# Exploring a minibinder against a DUF726 protein

The target is a DUF726 domain-containing protein from Corynebacterium cystitidis, possibly a single domain of it: MSWVPGATNTEWHDAQTWAVQIGWTLANILTSTHFEHGVVPVGHSFGVAVMAEATIALGSADTGKQPTAVHLLAAVLPAKSGQALLASAVKEKVFNYFSLHDDILRHQYPIANFGAQPAGLADFKESDAAVEQVDCFGVVSDHHGYFGAIDLQRGD

The starting design is a 78-residue minibinder: MKMSLEEVPERSKAPKAFIIDELEEEYREQGLPPEELERMKDFVRSNFWLLVPDDGDDDDFEEEFEEAYRRRRRRRRR

Predicted structure:
């Protein structure tokens, strides 16, 4: 089972702190590893926080490893401010898959984040040409409903 | 690219192992609490995330991670 962010405030804040550290570790691995092709990170829930940090790190230095895109599912990121560094960090697109049916994000994210709203519930609040908002209301019925319901899109 | 999320657990196995080994090394060097390290390792194992190749399908991609991980383990001193 995936790690579910229905945890206490302390567990939630630990997970967000770990996501930053793990994201940096992943970026270091990717920078030091030779791949024939580019790498596209994909994250769900707290995995989004990991992949966002990794993507920002890869895109903010001249590493030769800037991702073409990143895919965010049920994003544990602030809707107001979470897209700016990501949008700058990718060559092409940030794909944000969200669902208003996500009751975990609706109720628990604001409690753990001082009333902030999550991007995985209702989209990022400011428009950005590099960010594609994918409304999954019709096919994703809860926080874990993406698996088996969504095919990841490729931007043109 | 289209990708079913059902494939994520298998395709994330080698990158997760690599991350876990790097975290152990970082924590060992810094002297941080082993209980925190174990909780972080559980976090890595439990969460769904994936790295896919830019062209959407490359069987060699997972092999490249596995080889990099094996090379990292061979160089590590205990």
């Amino acid at each position: 089972m995936s790690w579910v962010p229905g945890a206490t405030n302390t567990e939630w804040h630990d997970a967000q702190t770990w996501a930053v550290q793990i994201g940096w570790t992943l970026a270091n691995i990717l920078t030091s590893t030779h791949f024939e092709h580019g790498v596209v990170p994909v994250g769900h829930s707290f995995g989004v926080a990991v992949m966002a940090e990794a993507t920002i790190a890869l895109g903010s230095a001249d590493t030769g490893k800037q991702p073409t895109a990143v895919h965010l599912l049920a994003a544990v990121l602030p809707a107001k401010s979470g897209q700016a560094l990501l949008a700058s960090a990718v060559k092409e697109k940030v794909f944000n898959y969200f669902s208003l049916h996500d009751d975990i994000l609706r109720h628990q994210y604001p409690i753990a984040n001082f009333g902030a709203q999550p991007a995985g519930l209702a989209d990022f609040k400011e428009s950005d040409a590099a960010v594609e908002q994918v409304d999954c209301f019709g096919v994703v019925s809860d926080h874990h409903g993406y698996f088996g319901a969504i095919d990841l899109q490729r931007g043109d | 690219m289209k990708m079913s999320l059902e494939e994520v657990p298998e395709r994330s196995k080698a990158p997760k192992a690599f991350i876990i080994d790097e975290l152990e090394e970082e924590y060992r060097e810094q002297g941080l609490p082993p209980e925190e390290l174990e909780r972080m390792k559980d976090f890595v194992r439990s969460n769904f995330w994936l790295l896919v190749p830019d062209d959407g399908d490359d069987d060699d991609f997972e092999e490249e991670f596995e080889e990099a991980y094996r090379r990292r383990r061979r160089r590590r001193r205990r």

The target site combines a helical face from Asp14 to Leu30, a hydrophobic patch from Phe46 to Met51, a strand from Val39 to His44, and loops bearing Phe35, His37 and Phe147. The binder pairs its own strand with the target's and lays helices alongside. All structures and binding outcomes here are computed, not measured.

## Step 1: W49I

Q: Does W49I reduce predicted binding?

A: No, predicted binding holds. On the binder's strand, Trp49 rests against target Met51, while the smaller isoleucine also reaches Gly47 and Val50. Elsewhere, binder Arg39 loses its salt bridge to target Asp14, so gains and losses may cancel. The starting design remains the running best.

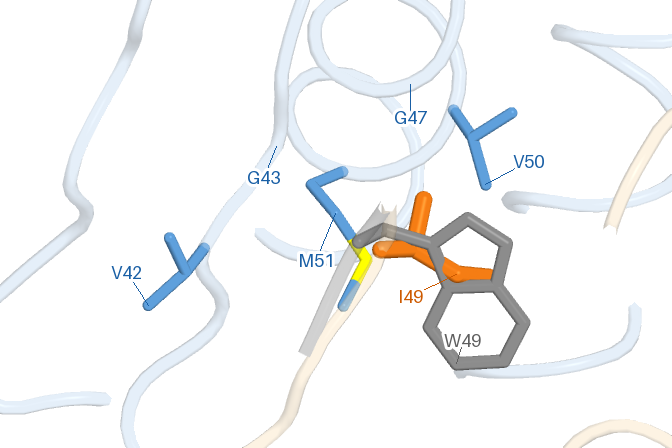
W49I beside target Gly47, Val50 and Met51, with the old side chain gray, the new one orange and target residues blue. Each close-up shows one of several predicted models, with close polar atoms joined by dashes; a bond that most other predictions lack is treated as absent in the text.

## Step 2: K2R/V8L/P15L

Q: Would K2R/V8L/P15L be a setback for this binder?

A: No, it is a predicted advance. Binder loop position 2 trades packing against target Asp151 for a brush with Leu152. In the binder's first helix, Leu8, like the valine before it, makes no lasting target contact, while Leu15 newly grazes target Leu26 and Met51. Replacing proline may steady the helix, but no mutation can be credited alone. All three enter the running best.

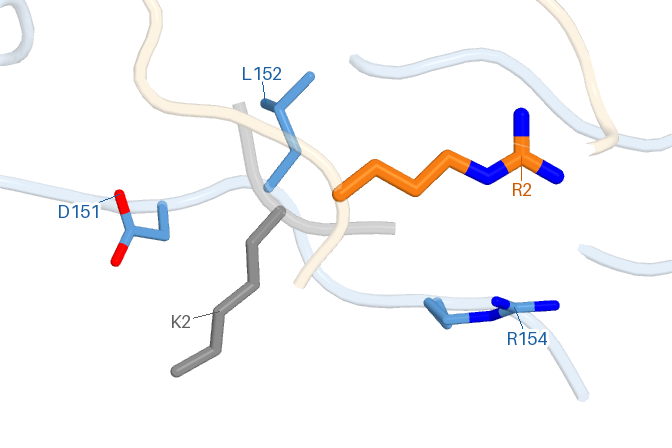
K2R near target Asp151, Leu152 and Arg154.

## Step 3: M3F/R39S/A68W

Q: Is M3F/R39S/A68W predicted to improve, impair or maintain binding?

A: It is predicted to impair binding severely. Binder Phe3 and Trp68 turn glancing contacts into packing, against target Arg154 and against Ile29 and Thr33 respectively. However, serine at binder position 39 cannot keep the salt bridge to target Asp14. The binder also shifts, and its Phe43 leaves target Ala15 and Trp18. Lost charge pairing or added bulk could be responsible, and the set is dropped.

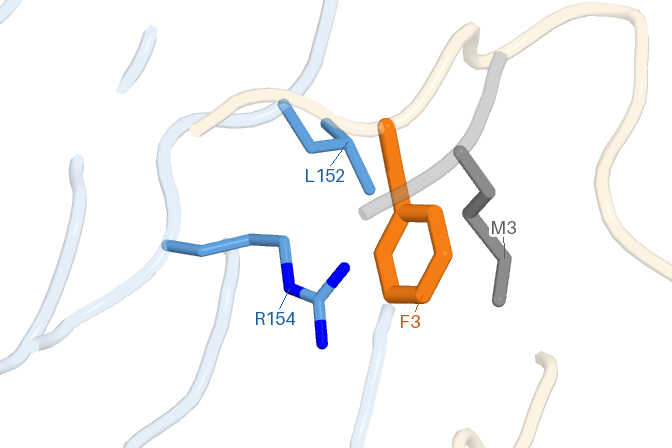
M3F beside target Leu152 and Arg154.

## Step 4: F48Y

Q: Is the F48Y variant predicted to bind less well than the running best?

A: Yes, weaker binding is predicted. Just before the binder's strand, Phe48 packs against target His44 and Phe147. Tyrosine keeps the Phe147 contact but meets His44 through a backbone hydrogen bond instead. Its hydroxyl finds no target partner and may be costly to bury, so phenylalanine stays.

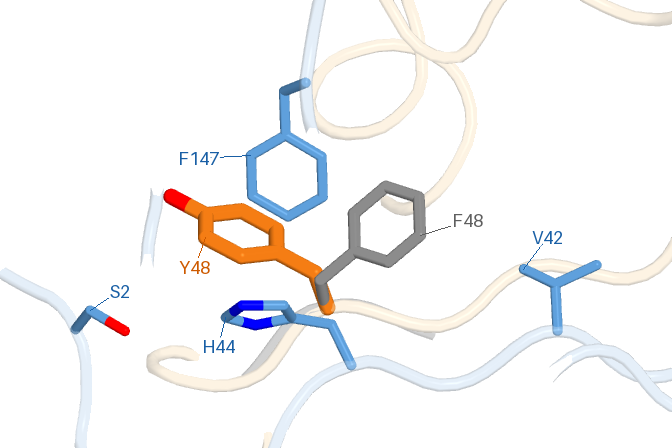
F48Y among target Val42, His44 and Phe147.

## Step 5: W49I

Q: Would W49I, now on top of K2R/V8L/P15L, be expected to mature affinity?

A: Yes, predicted affinity rises. Here tryptophan and isoleucine both touch target Gly47, Val50 and Met51, and the gains lie nearby. Binder Phe48 forms a backbone hydrogen bond with target His44, Pro53 forms one to target Arg154, and Asp54 reaches target Thr68. A compact, β-branched residue may help the strand settle, although step 1 shows that the benefit depends on context. W49I joins the running best.

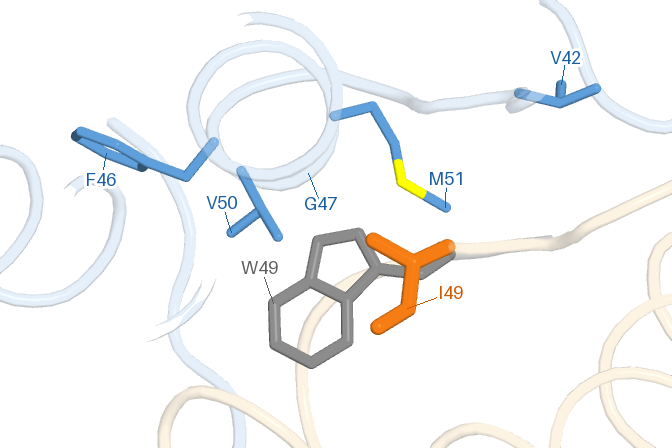
W49I against target Phe46, Gly47, Val50 and Met51.

## Step 6: D57T

Q: Does D57T reduce predicted binding?

A: Yes, it does. Binder loop residue Asp57 lies against target His37, which threonine only skims, and binder Asp54 loses target Thr68. Aspartate may better suit the loop's shape or the neighbouring histidine, and it is retained.

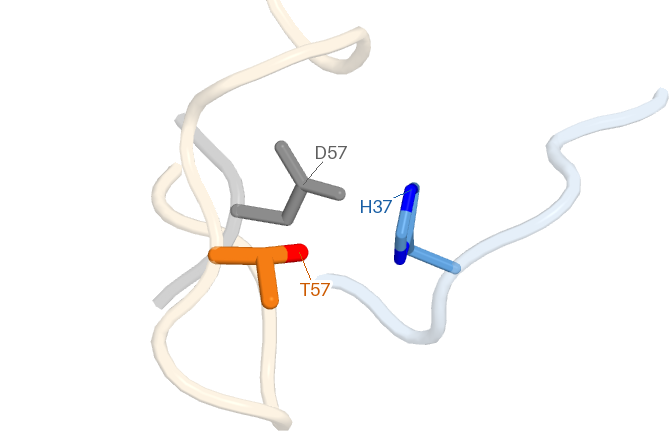
D57T next to target His37.

## Step 7: F61Y

Q: Would F61Y set this binder back?

A: Yes, modelled binding worsens. From the binder's third helix, Phe61 contacts target Phe35, His37 and Val39, whereas tyrosine keeps only Val39. The hydroxyl may push the ring out of a largely nonpolar niche. The running best is unchanged.

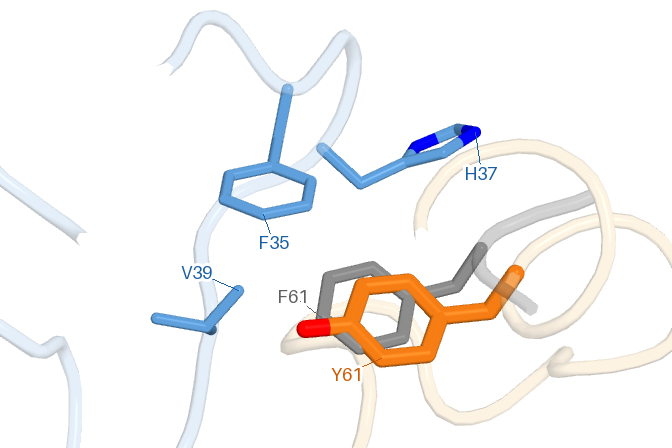
F61Y among target Phe35, His37 and Val39.

## Step 8: M3Y/M40L/S46R

Q: Should M3Y/M40L/S46R be expected to improve, impair or maintain binding?

A: It is expected to maintain binding. Binder Tyr3 and Arg46 replace faint contacts with packing and backbone hydrogen bonds, to target Leu152 and Trp3 respectively. Binder Leu40 keeps methionine's partners, target Trp18, Gln21 and Ile22. Losses elsewhere, including binder Pro53's bond to target Arg154, may offset the additions. None is carried forward.

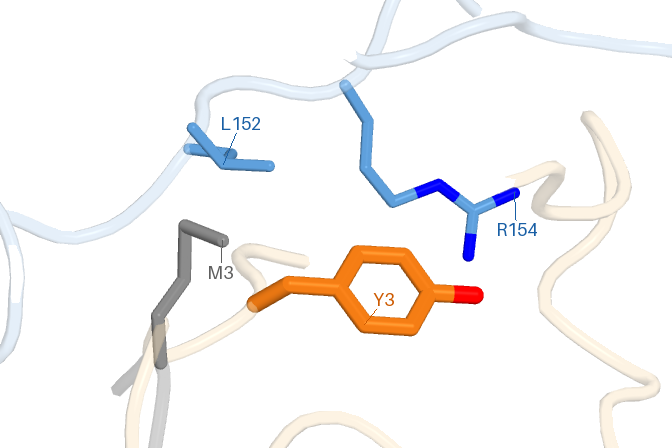
M3Y near target Leu152 and Arg154, with the old binder laid onto the new pose.

## Step 9: V52Y

Q: Is the V52Y variant expected to bind less well than the running best?

A: Yes, weaker binding is expected. Binder Val52 pairs with the backbone of target Val40 and packs against Val40 and Val42. Tyrosine preserves the pairing but loses Val42, and binder Leu51 slips off target Val39. A large ring probably fits this row of valines poorly, so Val52 stays.

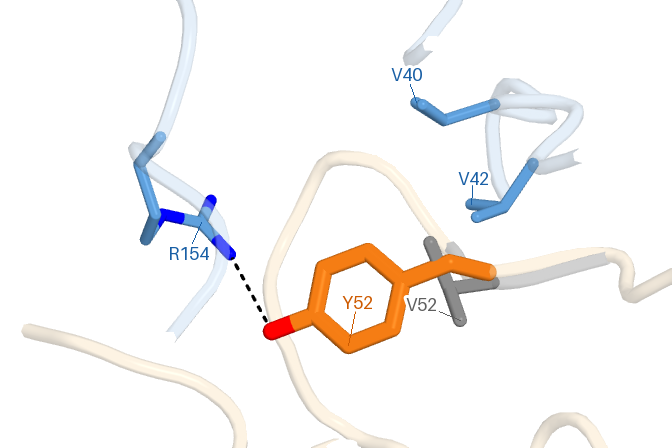
V52Y beside target Val40, Val42 and Arg154.

## Step 10: F18L

Q: Would F18L be predicted to mature affinity?

A: No, it erodes predicted affinity. Both side chains reach target Ile29 from the binder's first helix, so the local contacts do not explain the decline. Farther away, binder Phe48 loses target Val42 and Gly43, hinting that the ring helps seat the binder. Phe18 is kept.

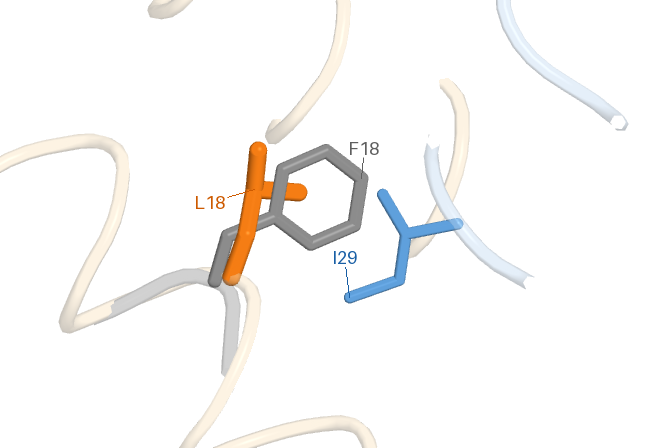
F18L against target Ile29.

## Step 11: L23Q/E26M/F61K

Q: Does L23Q/E26M/F61K reduce predicted binding?

A: Yes, sharply. Binder Gln23 gains hydrogen bonds to target Gln21 and Thr25 but gives up leucine's nonpolar character, while binder Met26 loses glutamate's bond to Thr25. Binder Lys61 brings a charge near target Val39 and abandons Phe35. Step 7 also lost that contact, making position 61 a suspect, though the blame cannot be apportioned. The set is discarded.

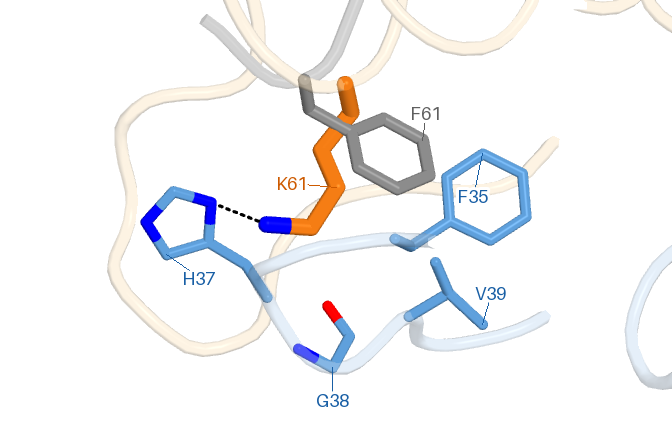
F61K near target Phe35, His37 and Val39.

## Step 12: L5I/E22R/S46N

Q: Would L5I/E22R/S46N be a move backward?

A: Yes, predicted binding worsens. Binder Ile5 adds target Tyr146, Ile150 and Leu152 to leucine's contact with Phe147. Binder Arg22 reverses a charge yet still touches target Thr25 and Ile29, and position 46 remains peripheral. Along the binder's strand region, contacts with target Val42, Thr68 and Arg154 disappear, perhaps outweighing the extra packing. The running best stands.

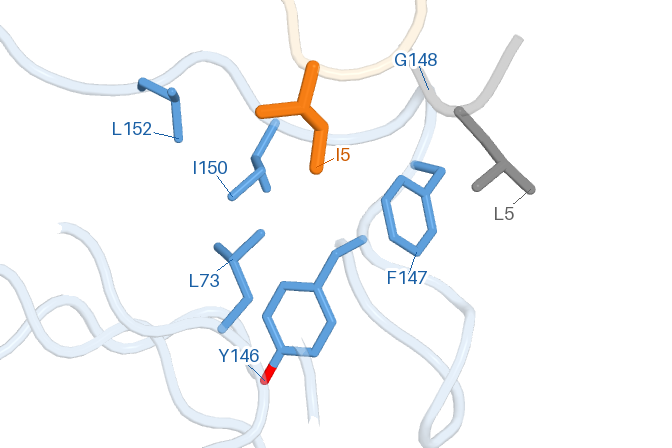
L5I near target Tyr146, Phe147, Ile150 and Leu152, with the old binder laid onto the new pose.

## Step 13: R2K/L23I/D54E

Q: Is R2K/L23I/D54E likely to improve, impair or maintain predicted binding?

A: It likely maintains it. Binder Lys2 settles against target Asp151, which arginine only brushes, and binder Ile23 keeps target Ile22 but loses Thr25. Binder Glu54 gives up aspartate's hydrogen bond to target Thr68 while preserving the backbone pairing with Gly38. These conservative swaps seem tolerated together, but are not adopted.

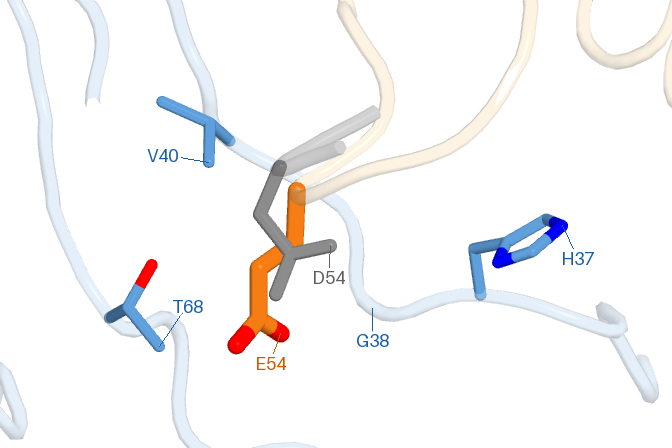
D54E beside target Gly38 and Thr68.

## Step 14: F18Y

Q: Is the F18Y variant predicted to bind less well than the running best?

A: No, comparable binding is predicted. Tyrosine packs against target Ile29 as phenylalanine does. Taken with step 10, this suggests that binder position 18 prefers an aromatic ring and has room for a hydroxyl. Without a gain, Phe18 stays.

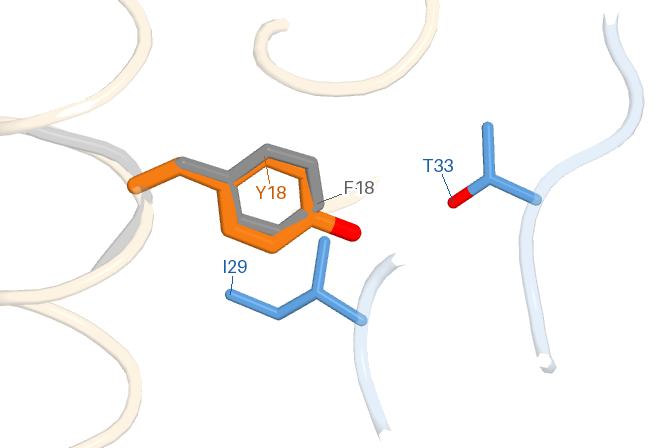
F18Y near target Ile29 and Thr33.

## Step 15: M40L

Q: Would M40L alone be expected to mature affinity?

A: No, predicted affinity stays flat. From the binder's second helix, leucine covers target Trp18, Gln21 and Ile22 just as methionine does. As in step 8, a similarly sized hydrophobic residue seems sufficient. The running best keeps Met40.

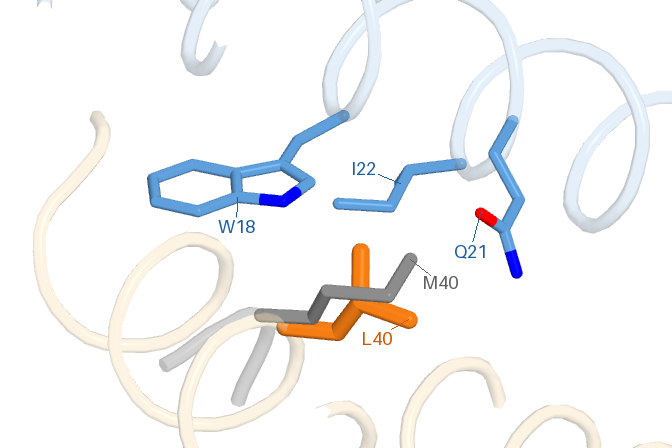
M40L against target Trp18, Gln21 and Ile22.

## Step 16: E22A/L50R/L51F

Q: Does E22A/L50R/L51F reduce predicted binding?

A: Yes, it reduces it. Shortening binder position 22 loses target Thr25, while Arg50 preserves the backbone pairing with target Val42. Binder Phe51 adds target Leu26 and Met51 to leucine's partners, Leu30, Val39 and Pro41. Just beyond it, contacts with target His37, Thr68 and Arg154 are lost. The larger ring may displace the strand, but its effect is not isolated. The set is dropped.

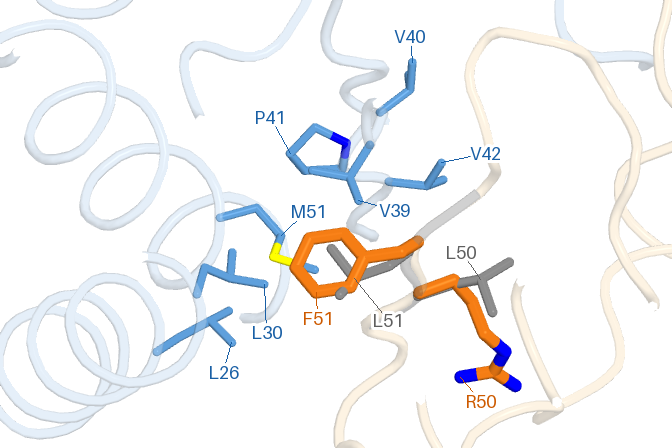
L51F and L50R near target Leu26, Leu30, Val39, Pro41, Val42 and Met51.

## The resulting design

The overall best comes from step 5 and carries K2R/V8L/P15L/W49I. Its modelled interface is confident, and it is predicted to bind far better than the start.

Its sequence is: MRMSLEELPERSKALKAFIIDELEEEYREQGLPPEELERMKDFVRSNFILLVPDDGDDDDFEEEFEEAYRRRRRRRRR

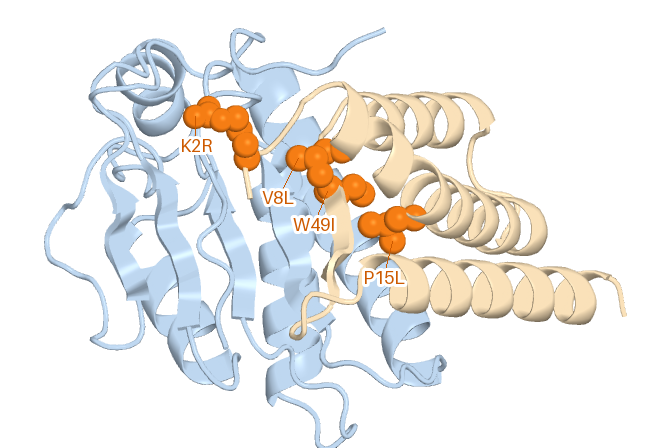
The whole final complex, with the target pale blue, the binder pale orange and side chains that differ from the start as orange spheres.

## What this target wants

The predictions favor a binder whose backbone, at positions 48, 50, 52 and 54, pairs with target His44, Val42, Val40 and Gly38. Compact hydrophobic side chains suit this strand, notably Ile49 in the Arg2/Leu8/Leu15 background and Val52. Around it, the models prefer phenylalanine at binder positions 48 and 61 and aspartate at 57.

On the target's helical face, the favored binder has an aromatic residue at 18 against Ile29 and methionine or leucine at 40 against Trp18 and Ile22. It also retains Phe43 in the hydrophobic patch, Arg39 opposite target Asp14 and Glu26 bonded to target Thr25, although none of these three is tested alone.

The predictions disfavor tyrosine at binder positions 48, 52 and 61, leucine at 18 and threonine at 57. They also caution against collecting new contacts for their own sake, since extra packing repeatedly accompanies weaker modelled binding when established contacts are lost.